Mutating an antibody against ribosomal protein L30

The target is bacterial 50S ribosomal protein L30: MELRRGRRRRVASKKLKLQLTRSLIGLSPKQEATVRALGLRHINQVVVHEDTATIRGMIAKVPHVLRVNHEA

The starting antibody Fv is: VH: EVQLLESGGGLVQPGGSLRLSCAASGFTFEDHEMNWVRQAPGKGLEWVSSIDNDGGSTYYADSLKGRFTISRDNSKNTLYLQMNSLRAEDTAVYYCARQHVLSFGIWGQGTLVTVSS VL: QSVLTQPPSASGTPGQRVTISCTGTSSDVGDLDFVSWYQQLPGTAPKLLIYGSEFRPSGVPNRFSGSKSGTSASLAISGLRSEDFADYYCGTELPKSDTWVFGGGTRLEIK

Predicted starting complex, target first:
């Protein structure tokens, strides 16, 4: 059996689907700015981003108000 | 190729109205927050308005005093700016811009609006 | 009379480095976490150079860099070239209102 080097060859660029699941009330000013930078303005809004280190870093700052799904 | 193409500019008298359009192509329009930015001749950039990707939230520069309305039709990949009660100081090139991470990453070439008697 | 202040002009010689400042003049601008920089060549639409105060979009040369400190952000251009003659604008969202402002612009001349 010949294994692809799939661990080192990623599938074509993935996208991240983000949903704002909670109110921004109680977030620090920097956390709120991060949510706005992701393009989220209201609860249940959904946005799509390229899966990049910059986007992942922003998600990591506010994981408790987001639902994150990968899209192929 | 990602493109934004503005239209609807022209000469209008003070107090008049115009509707600007921005046709988007080459990307999934409904995934992106969109903006209007204007530039008076020989002057700097001035943000006008924004609308989120699904149209649920809109924002306006305070200087507009409720005279302009941003909207979008995601089924037609088109952004709009309805401009009412136009004044001489509204004379500018109006740019359509696609937003990414609190920045304007893709711009159209602009459409000129001239408000003059 | 922008809430973001830029010098109206800057100059440099080919191969050198220049910095352009963008300073918040009001508490409304916050701590400048998400400044963006734009290049406008004569007769053209603006082009994004820097977002998030320090990140370059794909296709922007690494001789363009952004930083911030306190209430000020900076665009640095190293290895200056004649094609860098342009107007440069900073921009930011005002966090309380979700509205936007631009600096007044800086005309960069290459001598």

The site spans a helical face of the target (Pro29 to Ala37, with Thr54 to Met58), a loop carrying Arg41 and His42, and strands bearing Lys17 and Gln45 to His49. Antibody residues are marked HC for heavy chain or LC for light chain, numbered sequentially along each. Every structure and outcome here is a computer prediction, untested by experiment. Each candidate is built on the working design, the best so far, and compared with it.

What does LC p.Pro95Leu do in CDR-L3, where the proline only grazes target Arg36? Predicted affinity decreases sharply, and the starting design stays. No reliable complex emerges, and so faint an original contact does not explain why.

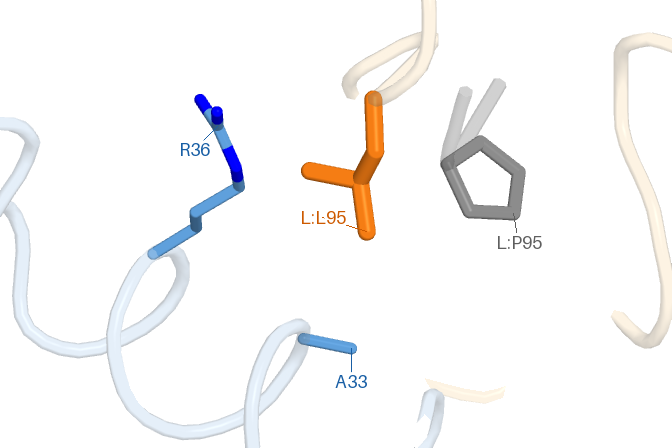
LC p.Pro95Leu near target Ala33 and Arg36, with the old side chain gray, the new one orange and target residues blue. These views use one predicted model apiece and draw its polar contacts as dashes; the description keeps to bonds found in a majority of the models.

What if LC p.Pro95Leu comes with LC p.Glu93Trp, replacing a glutamate that forms salt bridges with target Arg36 and Arg41? Predicted affinity increases greatly, and the pair enters the working design. LC Trp93 rests against target Ala33 and Arg36, LC Leu95 meets target Pro29 and Glu32, and HC Glu33 now pairs with Arg36. Since the leucine fares badly alone, the tryptophan probably makes the difference, covering the helix with its broad ring, though it is never tested by itself.

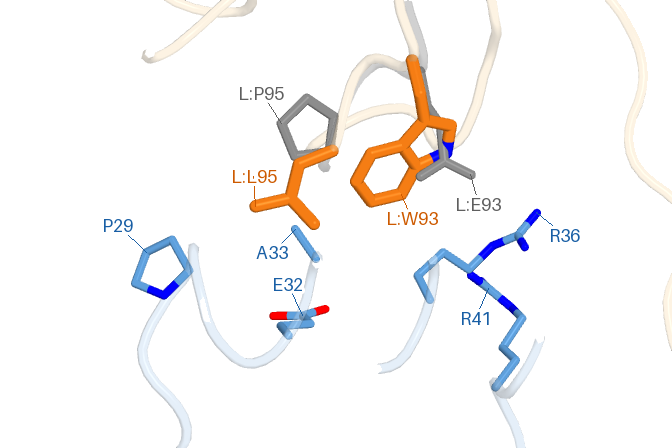
LC p.Glu93Trp and p.Pro95Leu with target Pro29, Glu32, Ala33, Arg36 and Arg41.

How do HC p.Asp52Lys and LC p.Phe34Pro fare together? The aspartate hydrogen-bonds to target His42, and the phenylalanine covers target Ala33 and Ala37. The candidate ranks far lower and cannot be placed with confidence. Lysine brings positive charge toward an already basic loop, while proline removes an aromatic ring; either could be responsible.

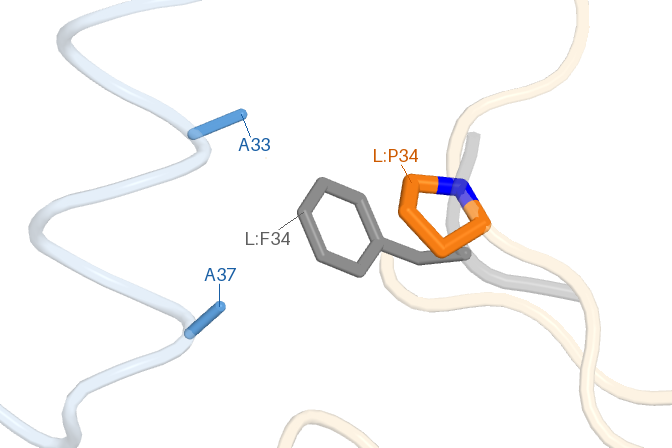
LC p.Phe34Pro, overlaid on the earlier pose, with target Ala33 and Ala37.

What about HC p.Glu33Tyr with HC p.Tyr59His? The glutamate pairs with target Arg36, while the tyrosine lies against target Arg41 and hydrogen-bonds to it. The combination is predicted to weaken binding greatly. HC Tyr33 hydrogen-bonds to target Arg41 and the Gly39 backbone, but HC His59 hardly reaches Arg41. The antibody shifts, and HC Asn53 loses its bond to the target Val46 backbone. The new contacts apparently cannot repay those losses.

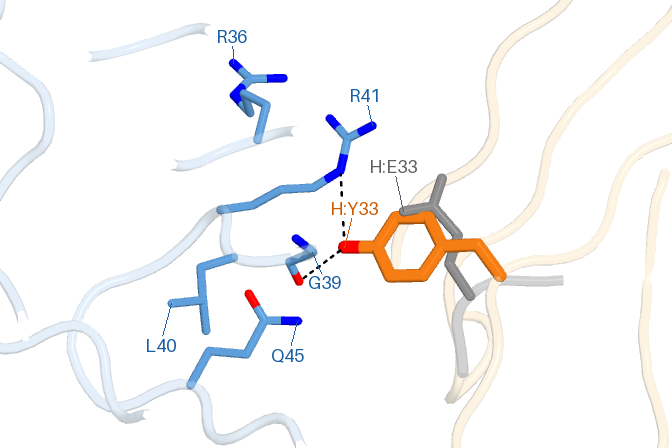
HC p.Glu33Tyr with target Arg36, Gly39, Leu40, Arg41 and Gln45.

What happens with LC p.Asp98Ala, at a CDR-L3 aspartate that bridges target Arg36 and Arg41? It is expected to reduce affinity severely, and no dependable pose results. Alanine offers neither charge nor hydrogen bonding, which likely leaves the arginines short of a partner.

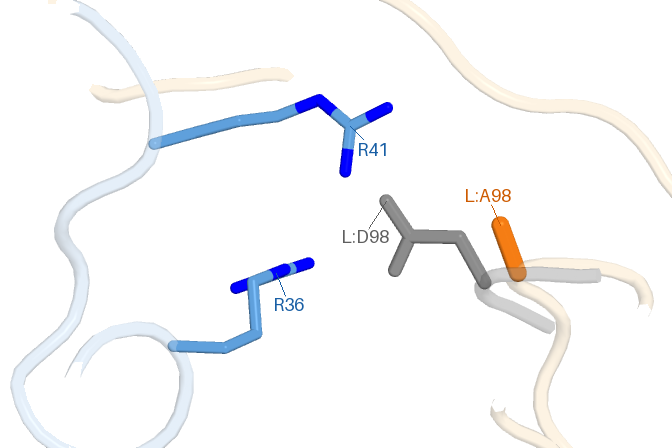
LC p.Asp98Ala, overlaid on the earlier pose, with target Arg36 and Arg41.

How does HC p.Asn53Val combine with LC p.Phe34Ile? The asparagine hydrogen-bonds to target Gln45 and the Val46 backbone, and the phenylalanine sits over target Ala33 and Ala37. This candidate is predicted to bind much worse, with its position unresolved. Valine's side chain cannot hydrogen-bond, and isoleucine lacks a flat ring, but their effects cannot be separated.

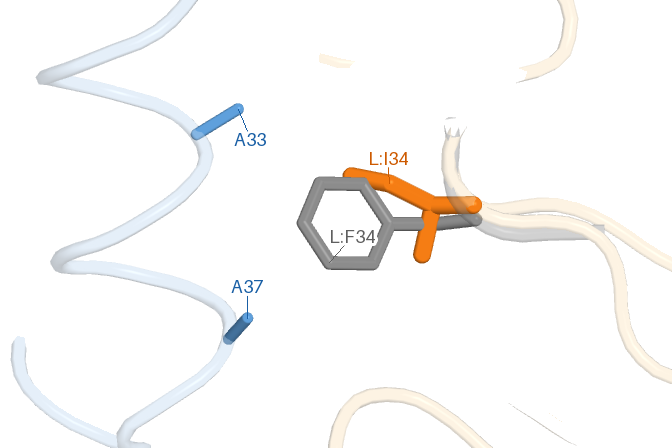
LC p.Phe34Ile, overlaid on the earlier pose, with target Ala33 and Ala37.

What follows from HC p.Glu33Gln plus LC p.Asp98Val? Both original acids pair with target Arg36, and the aspartate also reaches Arg41. Predicted affinity decreases steeply, and the modelled complex is unreliable. Removing negative charge beside these arginines is the likely cause, although the glutamine's share is unknown.

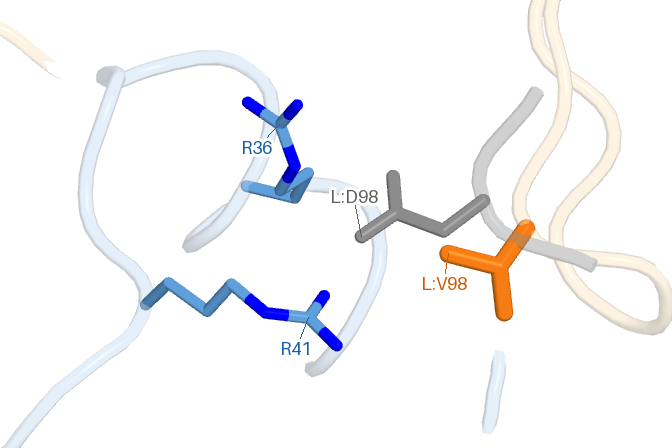
LC p.Asp98Val, overlaid on the earlier pose, with target Arg36 and Arg41.

What does LC p.Leu95Trp do where leucine touches target Pro29 and Glu32? It ranks far lower. The tryptophan keeps only Pro29, and although LC Phe34 gains target Thr34, the salt bridges from HC Glu33 to Arg36 and LC Asp98 to Arg41 disappear. The bulkier ring may disturb the neighboring charge network.

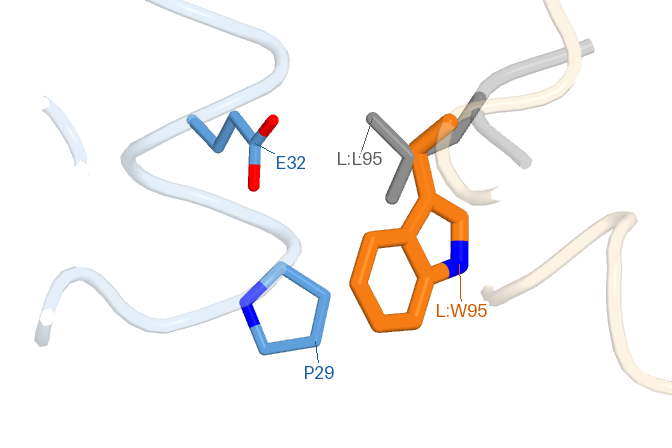
LC p.Leu95Trp with target Pro29 and Glu32.

How about HC p.Val101Ile, at a CDR-H3 valine resting on target Met58? Predicted affinity is essentially unchanged, so the working design keeps valine. Isoleucine makes the same contact, and HC Ser50 gains a hydrogen bond to target Arg41. The extra carbon seems to fit without adding much.

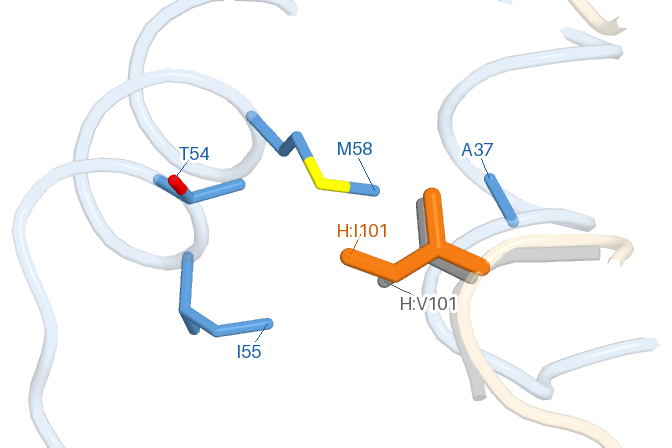
HC p.Val101Ile with target Ala37, Thr54, Ile55 and Met58.

And HC p.Val101Ala, at the same contact with target Met58? This mutation is predicted to weaken binding greatly, leaving no trustworthy pose. With valine and isoleucine about equal, the position appears to need more hydrophobic bulk than alanine supplies.

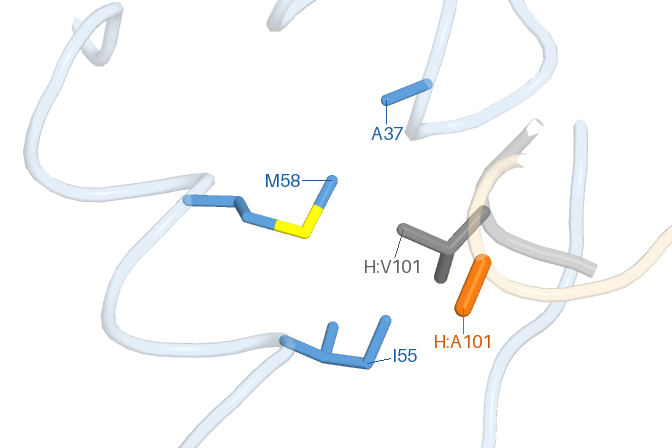
HC p.Val101Ala, overlaid on the earlier pose, with target Ala37, Ile55 and Met58.

What comes of HC p.Asn53Val with HC p.Leu102Tyr? The asparagine bonds to target Gln45 and Val46, while the leucine nestles against target Arg36 and Ala37. The candidate ranks far lower, and its placement is uncertain. Lost hydrogen bonds, a tyrosine crowding the helix, or both could account for it.

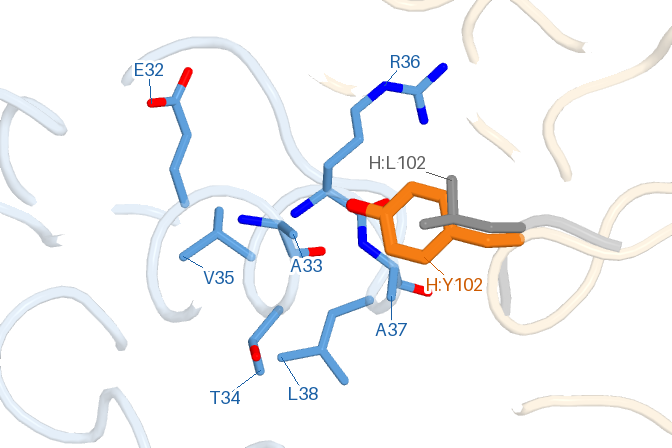
HC p.Leu102Tyr, overlaid on the earlier pose, with target Glu32 through Leu38.

What does HC p.Asn53Ile do alone, in place of those hydrogen bonds to target Gln45 and Val46? Predicted affinity decreases. Isoleucine leans on Gln45 without bonding, and HC Asp31 loses touch with target Val48. An exposed strand edge probably prefers a polar partner, which also fits both candidates with valine here.

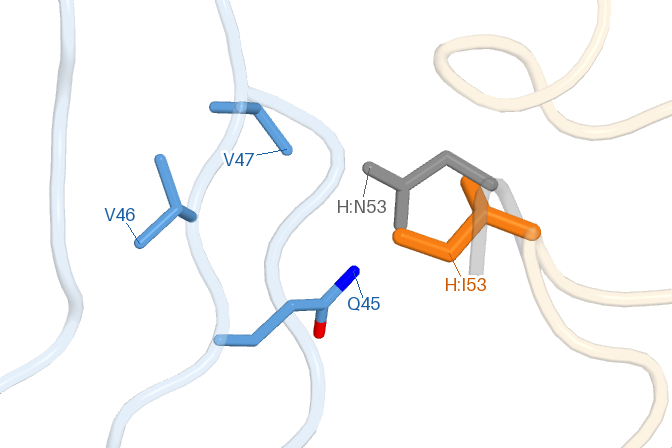
HC p.Asn53Ile with target Gln45, Val46 and Val47.

What about HC p.Gly56Arg, at a CDR-H2 glycine with no lasting target contact? It is expected to enhance affinity and joins the working design. The arginine lies against target His42. Its long side chain seems to supply contact surface that glycine cannot, even on a basic target.

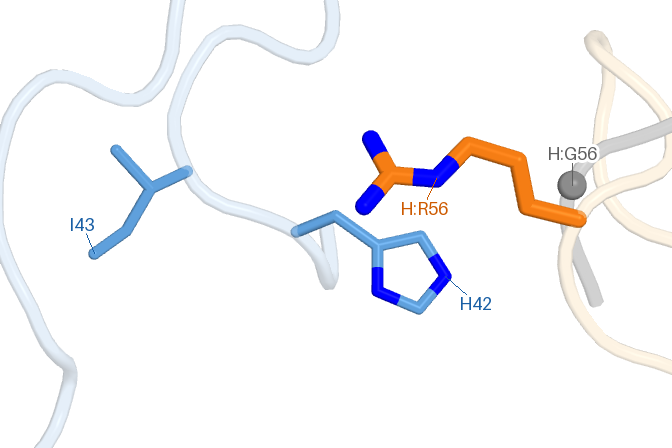
HC p.Gly56Arg with target His42 and Ile43.

How does HC p.Asp31Tyr fare in CDR-H1, where aspartate touches target Val48? It is predicted to strengthen binding and is also carried forward. The tyrosine hydrogen-bonds to target Lys17 and lies across Lys17, Val46, Val47 and Val48. Elsewhere, LC Tyr51 gains target Thr54, while LC Leu95 leaves Pro29 and Glu32. A ring with a polar tip likely suits this valine-rich patch bordered by lysine.

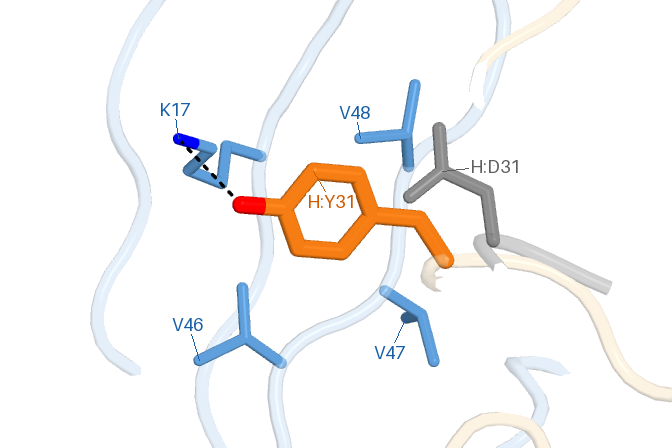
HC p.Asp31Tyr with target Lys17, Val46, Val47 and Val48.

What if HC p.Tyr31Asp reverses that mutation, alongside LC p.Trp100Phe? The tyrosine covers target Lys17 and the valines, while the tryptophan just brushes target Arg36. The candidate ranks lower. HC Asp31 retains only Val48, and LC Phe100 makes no stable contact. LC Tyr51 and LC Phe55 leave target Thr54, and LC Lys68 approaches the like-charged target Lys30. Losing the tyrosine could explain the drop, though the phenylalanine may contribute.

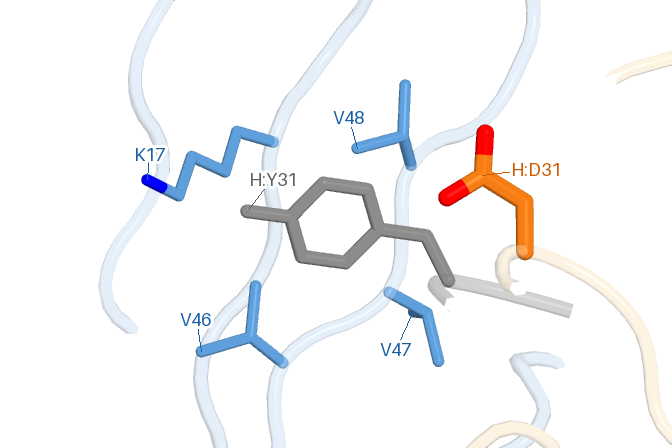
HC p.Tyr31Asp with target Lys17, Val46, Val47 and Val48.

What do HC p.Tyr59Trp and LC p.Tyr51Ala do together? The HC tyrosine hydrogen-bonds to target Arg41, and the LC tyrosine, a framework residue, touches target Thr54. The pair is predicted to bind far worse. Tryptophan lies against Arg41 without the bond, and alanine loses Thr54. HC Glu33 switches from Arg36 to Arg41, HC Leu102 leaves Arg36, and LC Asp31 loses its salt bridge to target Lys30. Either mutation might drive this rearrangement.

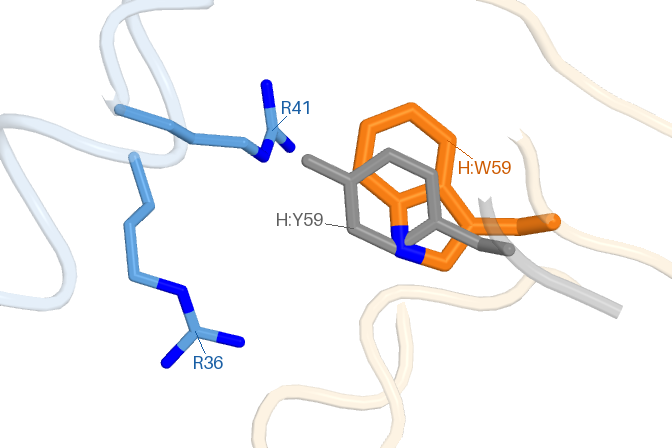
HC p.Tyr59Trp with target Arg36 and Arg41.

How does LC p.Asp98Asn affect a position that forms salt bridges with target Arg36 and Arg41? It is expected to reduce affinity. Asparagine only skims the arginines, although LC Leu95 regains target Pro29 and Glu32. Because the shape is nearly preserved, charge is probably what matters, consistent with the alanine and valine candidates.

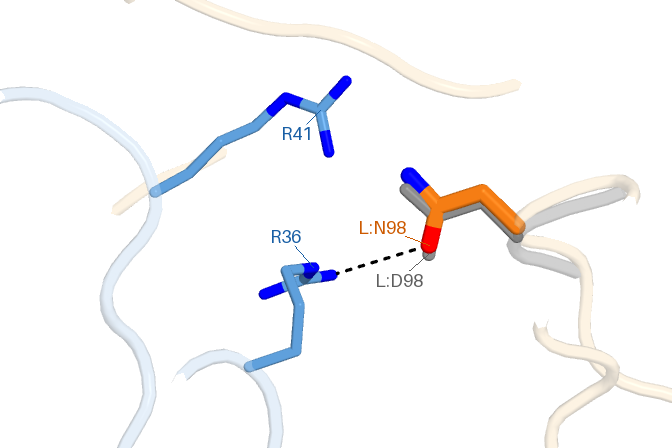
LC p.Asp98Asn with target Arg36 and Arg41.

What if LC p.Asp98Asn is paired with LC p.Tyr51Met, changing both the arginines' partner and the ring against target Thr54? Predicted affinity decreases sharply. The asparagine hydrogen-bonds to Arg36, and HC Asp52 gains a salt bridge to Arg41, but methionine makes no lasting contact and HC Tyr31 no longer lies against target Lys17. The drop exceeds that of asparagine alone, suggesting that LC Tyr51 contributes.

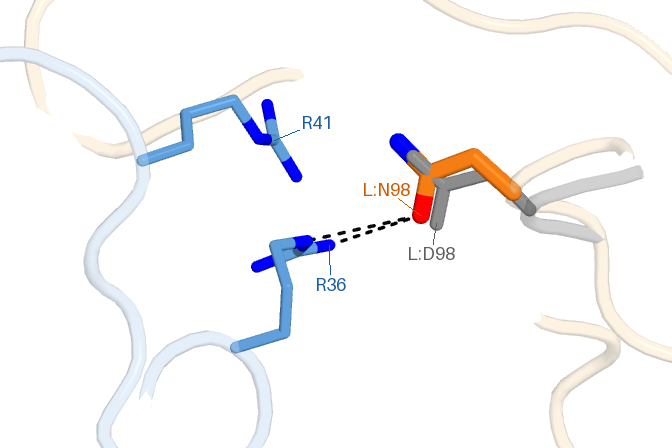
LC p.Asp98Asn, from the paired candidate, with target Arg36 and Arg41.

The best design overall carries LC p.Glu93Trp, LC p.Pro95Leu, HC p.Gly56Arg and HC p.Asp31Tyr. It ranks far higher than the start and has a confidently predicted interface.

Its sequence is: VH: EVQLLESGGGLVQPGGSLRLSCAASGFTFEYHEMNWVRQAPGKGLEWVSSIDNDGRSTYYADSLKGRFTISRDNSKNTLYLQMNSLRAEDTAVYYCARQHVLSFGIWGQGTLVTVSS VL: QSVLTQPPSASGTPGQRVTISCTGTSSDVGDLDFVSWYQQLPGTAPKLLIYGSEFRPSGVPNRFSGSKSGTSASLAISGLRSEDFADYYCGTWLLKSDTWVFGGGTRLEIK

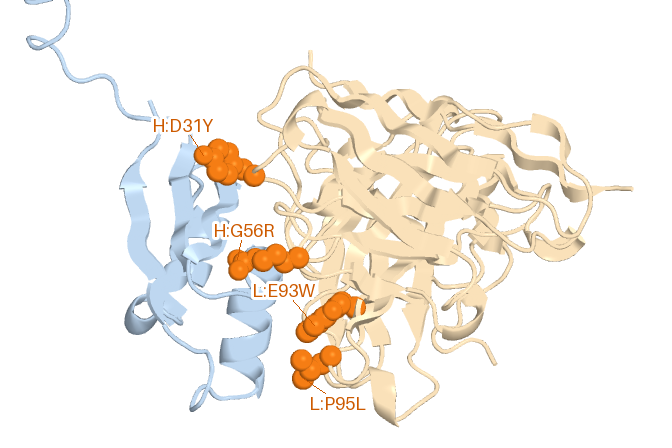
The final complex, with the target pale blue, the antibody pale orange and side chains that differ from the start as orange spheres.

The predictions favor acidic partners for target Arg36 and Arg41, most clearly LC Asp98, supported by HC Glu33 and the hydrogen-bonding ring of HC Tyr59. LC Asp31 and LC Asp33 pair with target Lys30, though neither is tested. On the helices, the models favor hydrophobic cover: LC Trp93, LC Phe34 and HC Leu102 around target Ala33 to Ala37, valine or isoleucine at HC 101 against Met58, and probably LC Tyr51 against Thr54. Along the strands and loop, they favor HC Tyr31 over Lys17 and the valines, polar HC Asn53 at the strand edge, and HC Arg56 beside His42.

They disfavor neutralizing LC Asp98, shrinking HC Val101, making HC Asn53 hydrophobic, putting tryptophan at LC 95, or using leucine there without LC Trp93. The preferences at HC 33, 59 and 102 and LC 34 are less certain, since those positions change only in pairs.